# Sequence Changes in a Two-Helix Minibinder Against a Nostoc Tetratricopeptide Repeat Protein

The target is a tetratricopeptide repeat protein from Nostoc, of which the sequence shown may be a single domain.

Target sequence: VAASLNNLANLYNSQGRYSEAEPLYIEALALTRQLLDEEHLNVESLSNLAQLYNSQGRYSEAEPLFIQALALRRKLLGEEHPNVGASLNDLALLYYSQGRYSEAEPLCVQALDICERQLGANHPNTVTVREGLAYLRDRLPPNPE

Starting binder sequence: SEEIRKKLEEKDKKYQEELKELEEELEEAKEEFEEGEISEEELEEVKLRKRFYLFGYQLFQIIYKRYQ

This is the structural model for those sequences.
Amino acid sequence: VAASLNNLANLYNSQGRYSEAEPLYIEALALTRQLLDEEHLNVESLSNLAQLYNSQGRYSEAEPLFIQALALRRKLLGEEHPNVGASLNDLALLYYSQGRYSEAEPLCVQALDICERQLGANHPNTVTVREGLAYLRDRLPPNPE
Amino acid sequence: SEEIRKKLEEKDKKYQEELKELEEELEEAKEEFEEGEISEEELEEVKLRKRFYLFGYQLFQIIYKRYQ
């Protein structure tokens, strides 16, 4: 049921129907939180809802969900898993969107380190993260005052 | 400058094309998984590839807006 709700919400989201996607993601998240043995579905629901909020510029609503998803992935998969790297990137992007560059950069550095160690320097995912970090570093504006 | 904007526009196009390909690959993987042709782990690898690529594109888009 929760997976079906996520899939329907994803369809609405891909069509730009955000107001219709949001309640489905919220329902899916609520269901996965009630399922003791479905922590993997809970993480997916947290990430999906956080991404929807992030795409709408609702950063304060997205941040706690991304933090929860990161913590849960670390618990379930271990600190060195590439999915933890992807969660670090999600949070970094959120901070970068808000101009919080000093908070974003170390998260991308951690994600790159994980990808290099676990996937190798030439793996497409590692290359993508390395390019992202370069964009973050070379094109960041000066710190605001 | 107009030269930088044009290069960024071409890069944006390439991101969109690759994302379209990755979305198609993901839909194929979902069907193959439902038919038992690939493992759940193999499906998750395709999902992860798209997640990482989307991160790169979203970061690029923030920079791209500065040159518009």

The structures and the changes in binding described here were all computed; none was measured.

## Leu48Trp and Gln58Trp

The Leu48Trp and Gln58Trp variant was predicted to bind the target much worse than the starting design, which remained the best design so far. Both residues lie on the binder's second helix. Leu48 had packed against the target's Pro82 and Asn83, and Gln58 against its Leu93. With both tryptophans in place, the model settled on no reliable arrangement, so the new contacts cannot be read. Two much larger side chains may simply have been too bulky for these sites, but the pair does not show which one did the harm.

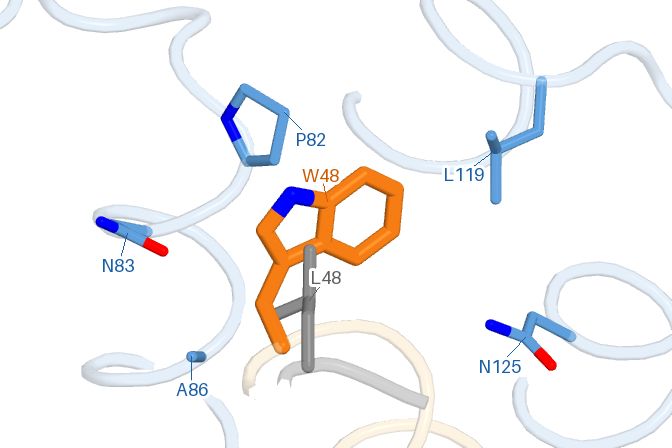
Close-up of Leu48Trp, with the old side chain in gray, the new one in orange and the target's Pro82, Asn83, Ala86, Leu119 and Asn125 in blue. Throughout, dashed lines are the polar contacts of just the one model drawn; a bond that most other predictions lack is treated as absent in the text.

## Phe60Leu and Ile63Met

Binding after Phe60Leu and Ile63Met was predicted to be weaker, and the starting design was kept. Phe60 and Ile63, near the end of the second helix, had both packed on the target's Tyr135, and Ile63 had also touched Arg139. Leu60 made no lasting contact. Met63 kept Tyr135 and exchanged Arg139 for Leu140, while the binder's Lys11 gained a salt bridge with the target's Glu131. The loss of an aromatic ring beside Tyr135 may have contributed, although the two changes were not separated.

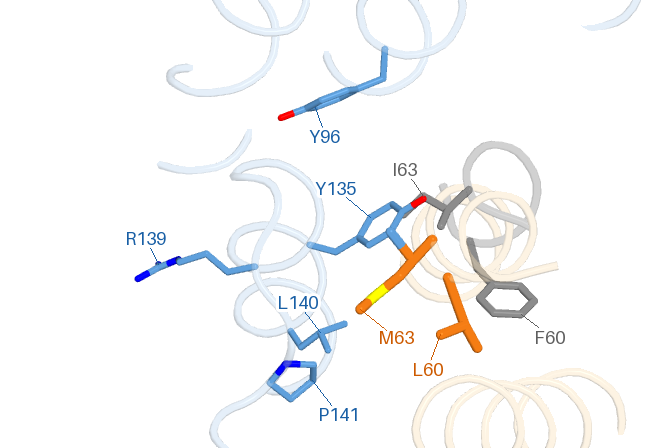
Close-up of Ile63Met and Phe60Leu, with the target's Tyr96, Tyr135, Arg139, Leu140 and Pro141.

## Ile62Lys

Following Ile62Lys, the binder was predicted to bind the target more strongly, and this variant became the best design so far. Ile62, on the second helix, had packed on the target's Tyr96, and Lys62 did the same. Lysine has a long hydrocarbon stem, which can lie against a ring while its charged end stays in water. That probably explains why the contact survived, but not why binding improved. The binder's Lys11 also formed a salt bridge with the target's Glu131. The same bridge had appeared in the weaker variant of the previous step, so it is unlikely to be a sufficient explanation.

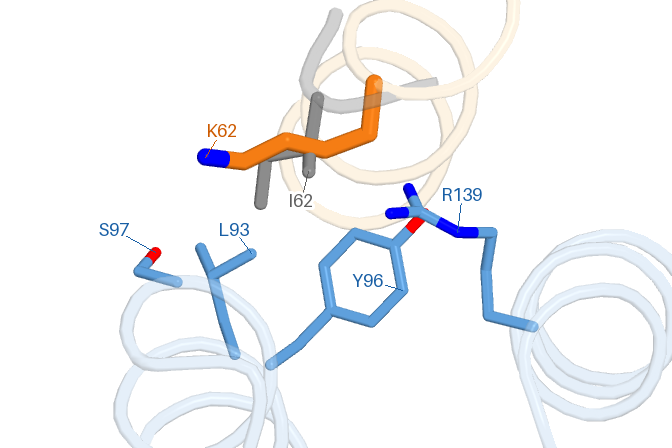
Close-up of Ile62Lys, with the target's Leu93, Tyr96, Ser97 and Arg139.

## Tyr15Arg and Phe55Tyr

The Tyr15Arg and Phe55Tyr variant was predicted to bind the target much worse than the best design so far, which was left unchanged. Tyr15, on the first helix, had formed a hydrogen bond with the target's Tyr135. Arg15 kept that bond and added a salt bridge with Glu131. Phe55, in the middle of the second helix, had packed on the target's Asn89, Leu93 and Cys108, and Tyr55 lost Cys108. The binder's Arg49 also lost its hydrogen bond to Asn125. A polar hydroxyl may suit the largely buried site at 55 poorly, but the two changes were made together and the blame cannot be assigned.

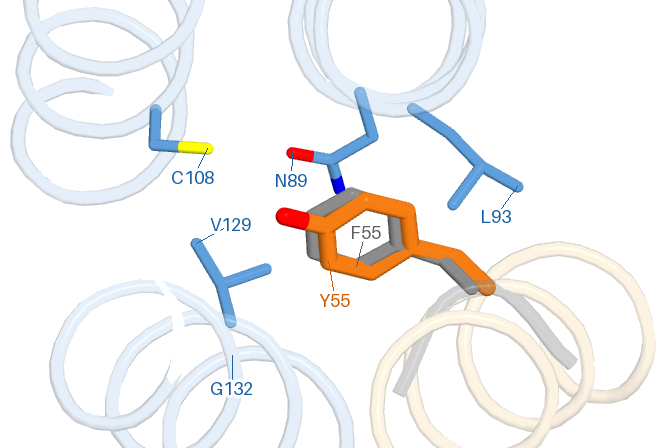
Close-up of Phe55Tyr, with the target's Asn89, Leu93, Cys108, Val129 and Gly132.

## Arg49His

Binding after Arg49His was predicted to be weaker, and the Ile62Lys design was retained. Arg49, early in the second helix, had packed on the target's Pro124 and formed a hydrogen bond with Asn125. His49 preserved the hydrogen bond but no longer packed on the proline. Histidine is shorter than arginine, and this probably cost it the second contact.

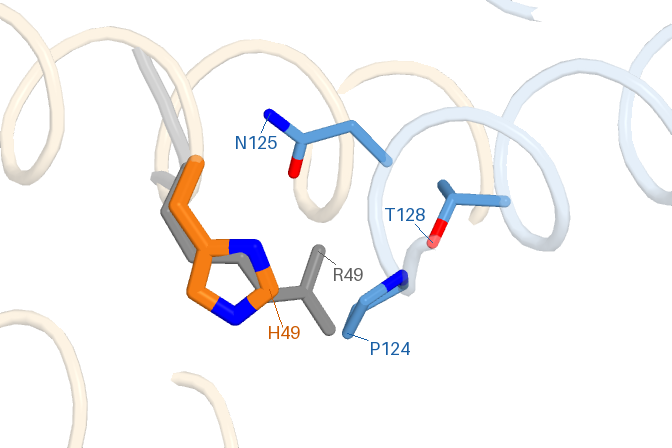
Close-up of Arg49His, with the target's Pro124, Asn125 and Thr128.

## Leu48Tyr

Following Leu48Tyr, the binder was predicted to bind the target much more weakly, and the best design so far stood. Leu48 had packed on the target's Pro82 and Asn83, whereas Tyr48 reached only Pro82. The neighbouring Arg49 of the binder also lost both its packing on Pro124 and its hydrogen bond to Asn125. The larger, more polar tyrosine was apparently a poor substitute for leucine, and the disturbance extended beyond its own contacts.

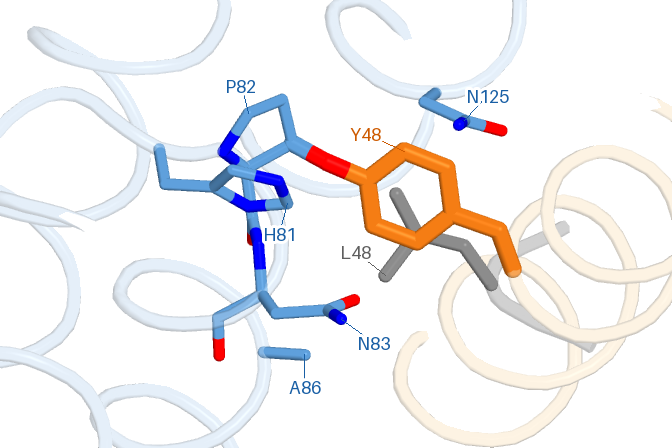
Close-up of Leu48Tyr, with the target's His81, Pro82, Asn83, Ala86 and Asn125.

## Tyr15Gln and Arg66Tyr

The Tyr15Gln and Arg66Tyr variant was predicted to bind the target worse, so the best design so far did not change. Gln15 lost the hydrogen bond that Tyr15 had made with the target's Tyr135. At the far end of the second helix, Arg66 had formed a salt bridge with the target's Asp138 and packed on Arg139, despite the like charge of the latter. Tyr66 held neither. Arg49 also lost its contacts with Pro124 and Asn125, while Phe55 gained one with Gly132. With losses at several places, the effect cannot be traced to either change.

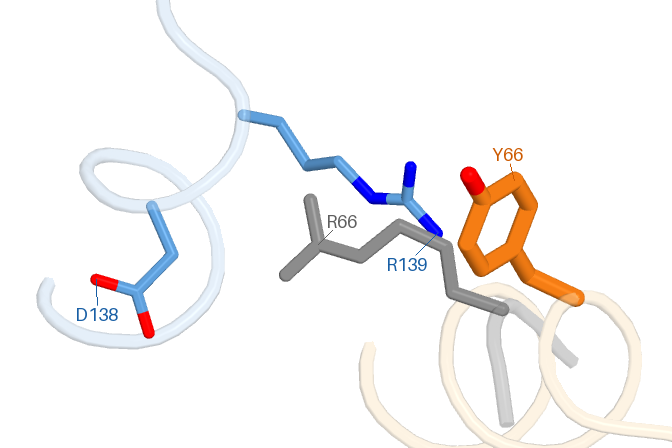
Close-up of Arg66Tyr, with the target's Asp138 and Arg139.

## Lys47Trp

Binding after Lys47Trp was predicted to be weaker, and the Ile62Lys design was carried on. Lys47, at the start of the second helix, had formed a salt bridge with the target's Glu44. Trp47 gave this up and only grazed the target's Asn83. The binder's own Glu44 gained a hydrogen bond to Asn83, but its Arg66 lost the salt bridge with Asp138. A large aromatic side chain with so little to pack against probably gained nothing here.

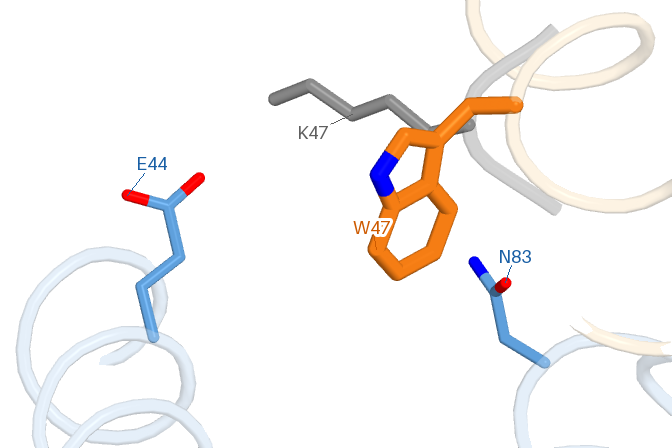
Close-up of Lys47Trp, with the target's Glu44 and Asn83.

## Arg66Ile

Following Arg66Ile, the binder was predicted to bind the target more weakly, and the best design so far was not replaced. Arg66 had paired with the target's Asp138 and packed on Arg139. Ile66 has no charge with which to pair, and it made only slight contact with Arg139. The contacts were plainly poorer, but this step alone does not establish whether the lost salt bridge was the cause.

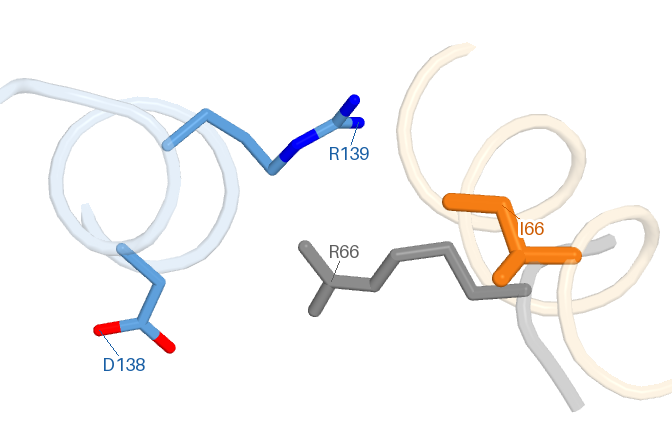
Close-up of Arg66Ile, with the target's Asp138 and Arg139.

## Phe55Pro

The Phe55Pro variant was predicted to bind the target much worse than the best design so far, which was again kept. Phe55 had packed on the target's Asn89, Leu93 and Cys108, while Pro55 touched Asp90 and Leu93. The whole binder shifted on the target. Lys11 and Tyr15 lost their polar contacts with Glu131 and Tyr135, and Gln58 lost Leu93, although Leu59 and Lys62 found new partners in Ser97 and Asn54. Proline tends to disrupt the middle of a helix, which is a likely reason for so broad a disturbance.

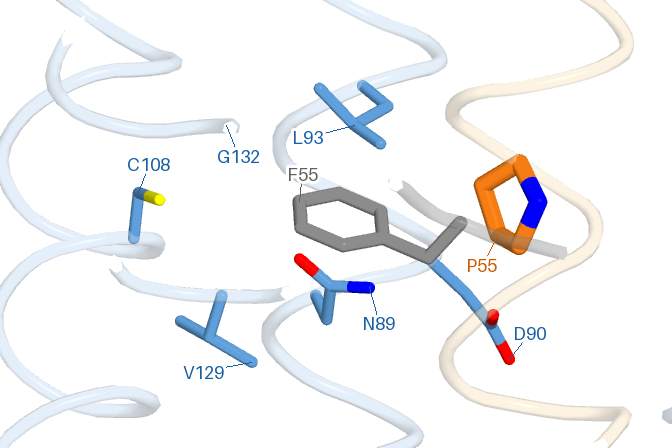
Close-up of Phe55Pro, with the target's Asn89, Asp90, Leu93, Cys108, Val129 and Gly132.

## Phe55Trp

Binding after Phe55Trp was predicted to be stronger, and this variant became the best design so far. Trp55 kept the packing of Phe55 on the target's Asn89, Leu93 and Cys108 and extended it to Thr128, Val129 and Gly132. Its side chain also formed a hydrogen bond with the backbone of Asn89. The larger aromatic surface probably accounts for the gain, perhaps helped by the new hydrogen bond.

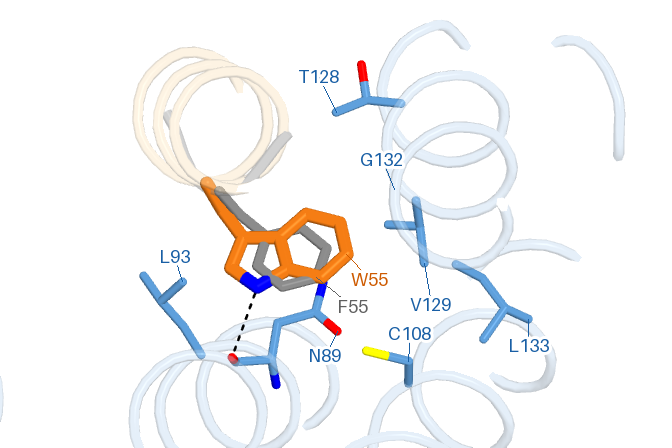
Close-up of Phe55Trp, with the target's Asn89, Leu93, Cys108, Thr128, Val129, Gly132 and Leu133.

## Arg66Pro

Following Arg66Pro, the binder was predicted to bind the target about as strongly as before, and the Phe55Trp design was retained. Arg66 had formed a salt bridge with the target's Asp138, and Pro66 made no lasting contact. The salt bridge therefore seems to contribute little, and its loss is not enough to explain the weaker binding predicted for Arg66Ile. The contacts do not show why isoleucine fared worse than proline.

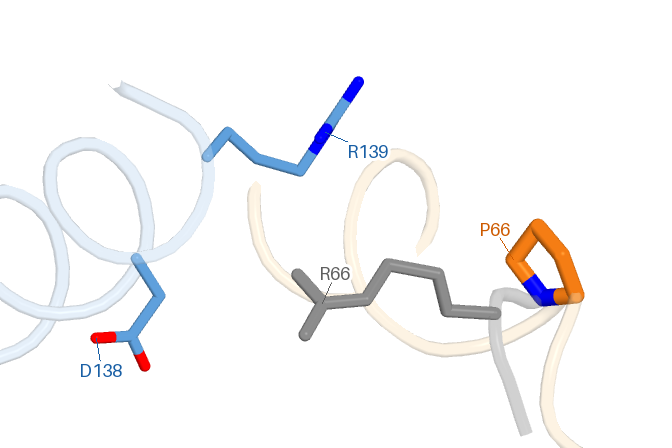
Close-up of Arg66Pro, with the target's Asp138 and Arg139.

## Lys47Glu

The Lys47Glu variant was predicted to bind the target about as well as the best design so far, which was not replaced. Lys47 had paired with the target's Glu44. Glu47, with the opposite charge, could not, and it made no steady contact of its own. The salt bridge at this edge of the interface was apparently dispensable.

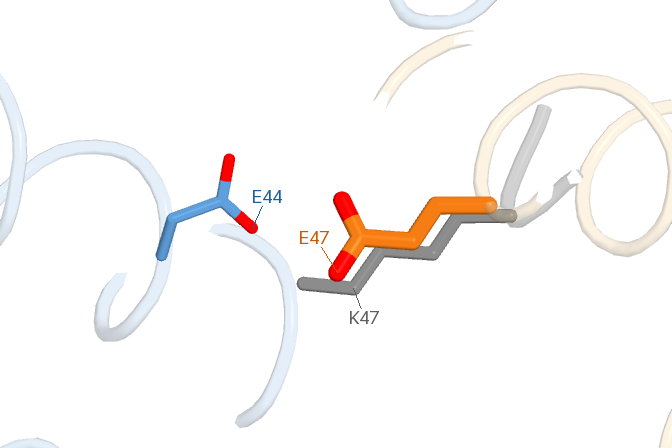
Close-up of Lys47Glu, with the target's Glu44.

## Arg51Glu

Binding after Arg51Glu was predicted to be about the same, and the Phe55Trp design was kept. Arg51, on the second helix, had formed a salt bridge with the target's Asp90 while lying close to the like-charged Arg73. Glu51 reversed this, pairing with Arg73 and lying near Asp90. Both side chains packed on Ala86. With one favourable and one unfavourable charge in either case, the two probably balanced.

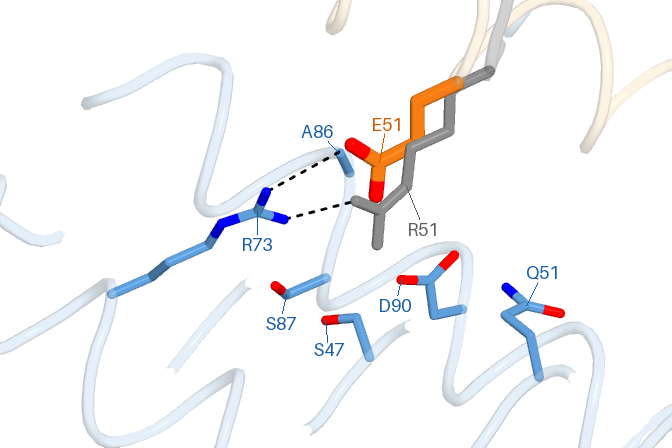
Close-up of Arg51Glu, with the target's Ser47, Gln51, Arg73, Ala86, Ser87 and Asp90.

## Leu59Ile and Ile63Val

Following Leu59Ile and Ile63Val, the binder was predicted to bind the target more strongly, and the double variant became the best design so far. Ile59 packed on the same target residues as Leu59 had: Leu93, Tyr96, Gly132 and Tyr135. Val63, like Ile63, packed on Tyr135. The binder's Tyr15 lost its hydrogen bond to Tyr135. The contacts do not explain the improvement, and it cannot be credited to either change alone.

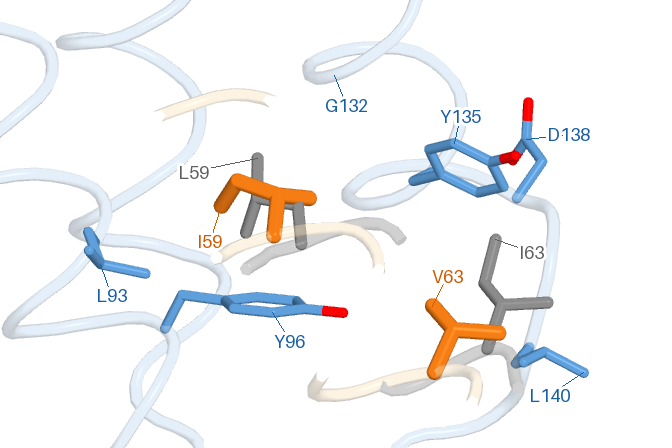
Close-up of Leu59Ile and Ile63Val, with the target's Leu93, Tyr96, Gly132, Tyr135, Asp138 and Leu140.

## Ile59Asn

The Ile59Asn variant was predicted to bind the target much worse, and the best design so far was unchanged. Ile59 had packed on the target's Leu93, Tyr96, Gly132 and Tyr135, but Asn59 kept only Tyr96 and Gly132. A polar amide is a poor replacement for a hydrocarbon side chain among such neighbours, which probably explains the large loss.

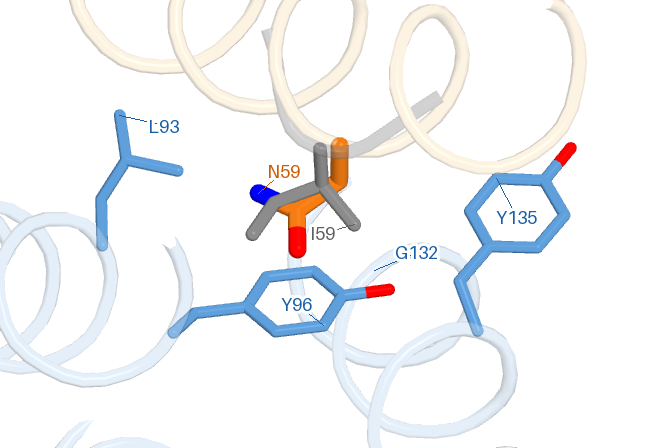
Close-up of Ile59Asn, with the target's Leu93, Tyr96, Gly132 and Tyr135.

## Trp55Phe

Binding after Trp55Phe was predicted to be weaker, and the best design so far was retained. Phe55 still packed on the target's Asn89, Leu93 and Cys108, but it lost Thr128, Val129, Gly132 and the hydrogen bond to the backbone of Asn89. This step reversed the earlier Phe55Trp change in a slightly different sequence, and it again favoured the larger ring.

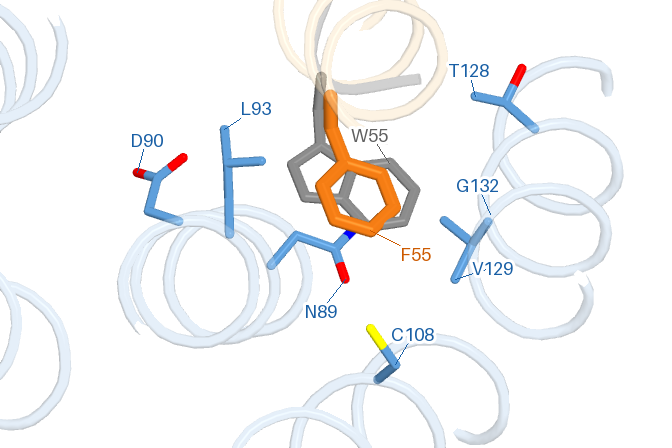
Close-up of Trp55Phe, with the target's Asn89, Asp90, Leu93, Cys108, Thr128, Val129 and Gly132.

## The Final Design

The best design overall carried Phe55Trp, Leu59Ile, Ile62Lys and Ile63Val, and was predicted to bind the target far better than the starting design.

Final binder sequence: SEEIRKKLEEKDKKYQEELKELEEELEEAKEEFEEGEISEEELEEVKLRKRFYLWGYQIFQKVYKRYQ

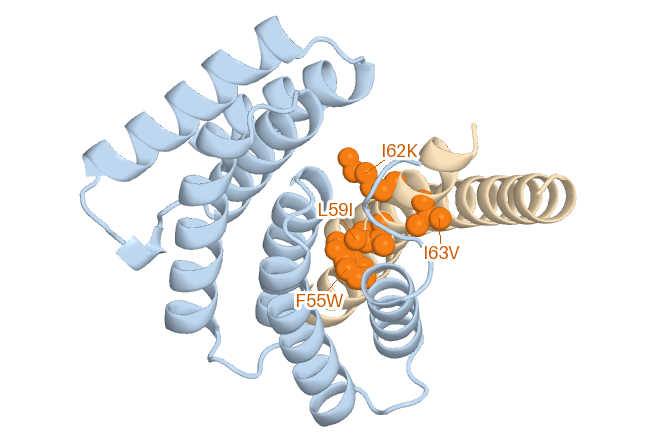
The whole final complex, with the target in pale blue, the binder in pale orange and the side chains that differ from the start as orange spheres.

## What This Target Wants from a Binder

The predictions favour a second helix with a continuous nonpolar face. Its centre is position 55, where tryptophan was preferred to phenylalanine and proline was strongly disfavoured. Tyrosine also did badly there, though only alongside a change at 15. One turn further on, position 59 calls for a branched hydrocarbon side chain such as isoleucine or leucine, and asparagine should be avoided. Position 48 favours leucine, which fits against the target's Pro82 and Asn83, over tyrosine and probably over tryptophan, which was tried only in a pair. Phe52, which packs among the target's Gly85, Ala86, Cys115, Asn125 and Val129, was never varied.

Around this core, arginine at 49 was preferred to histidine, since it can both pack on Pro124 and hydrogen-bond to Asn125. Lysine at 62 was preferred to isoleucine beside Tyr96. Phenylalanine at 60 and valine or isoleucine at 63 appear suitable next to Tyr135, but these positions were tested only in pairs.

At the edges, charge mattered less than might be expected. Position 51 tolerated arginine or glutamate, and position 47 lysine or glutamate, but not tryptophan. Position 66 accepted arginine or proline, while isoleucine was worse for reasons the contacts do not reveal. The predictions therefore favour filling the nonpolar centre well before adding salt bridges at the rim.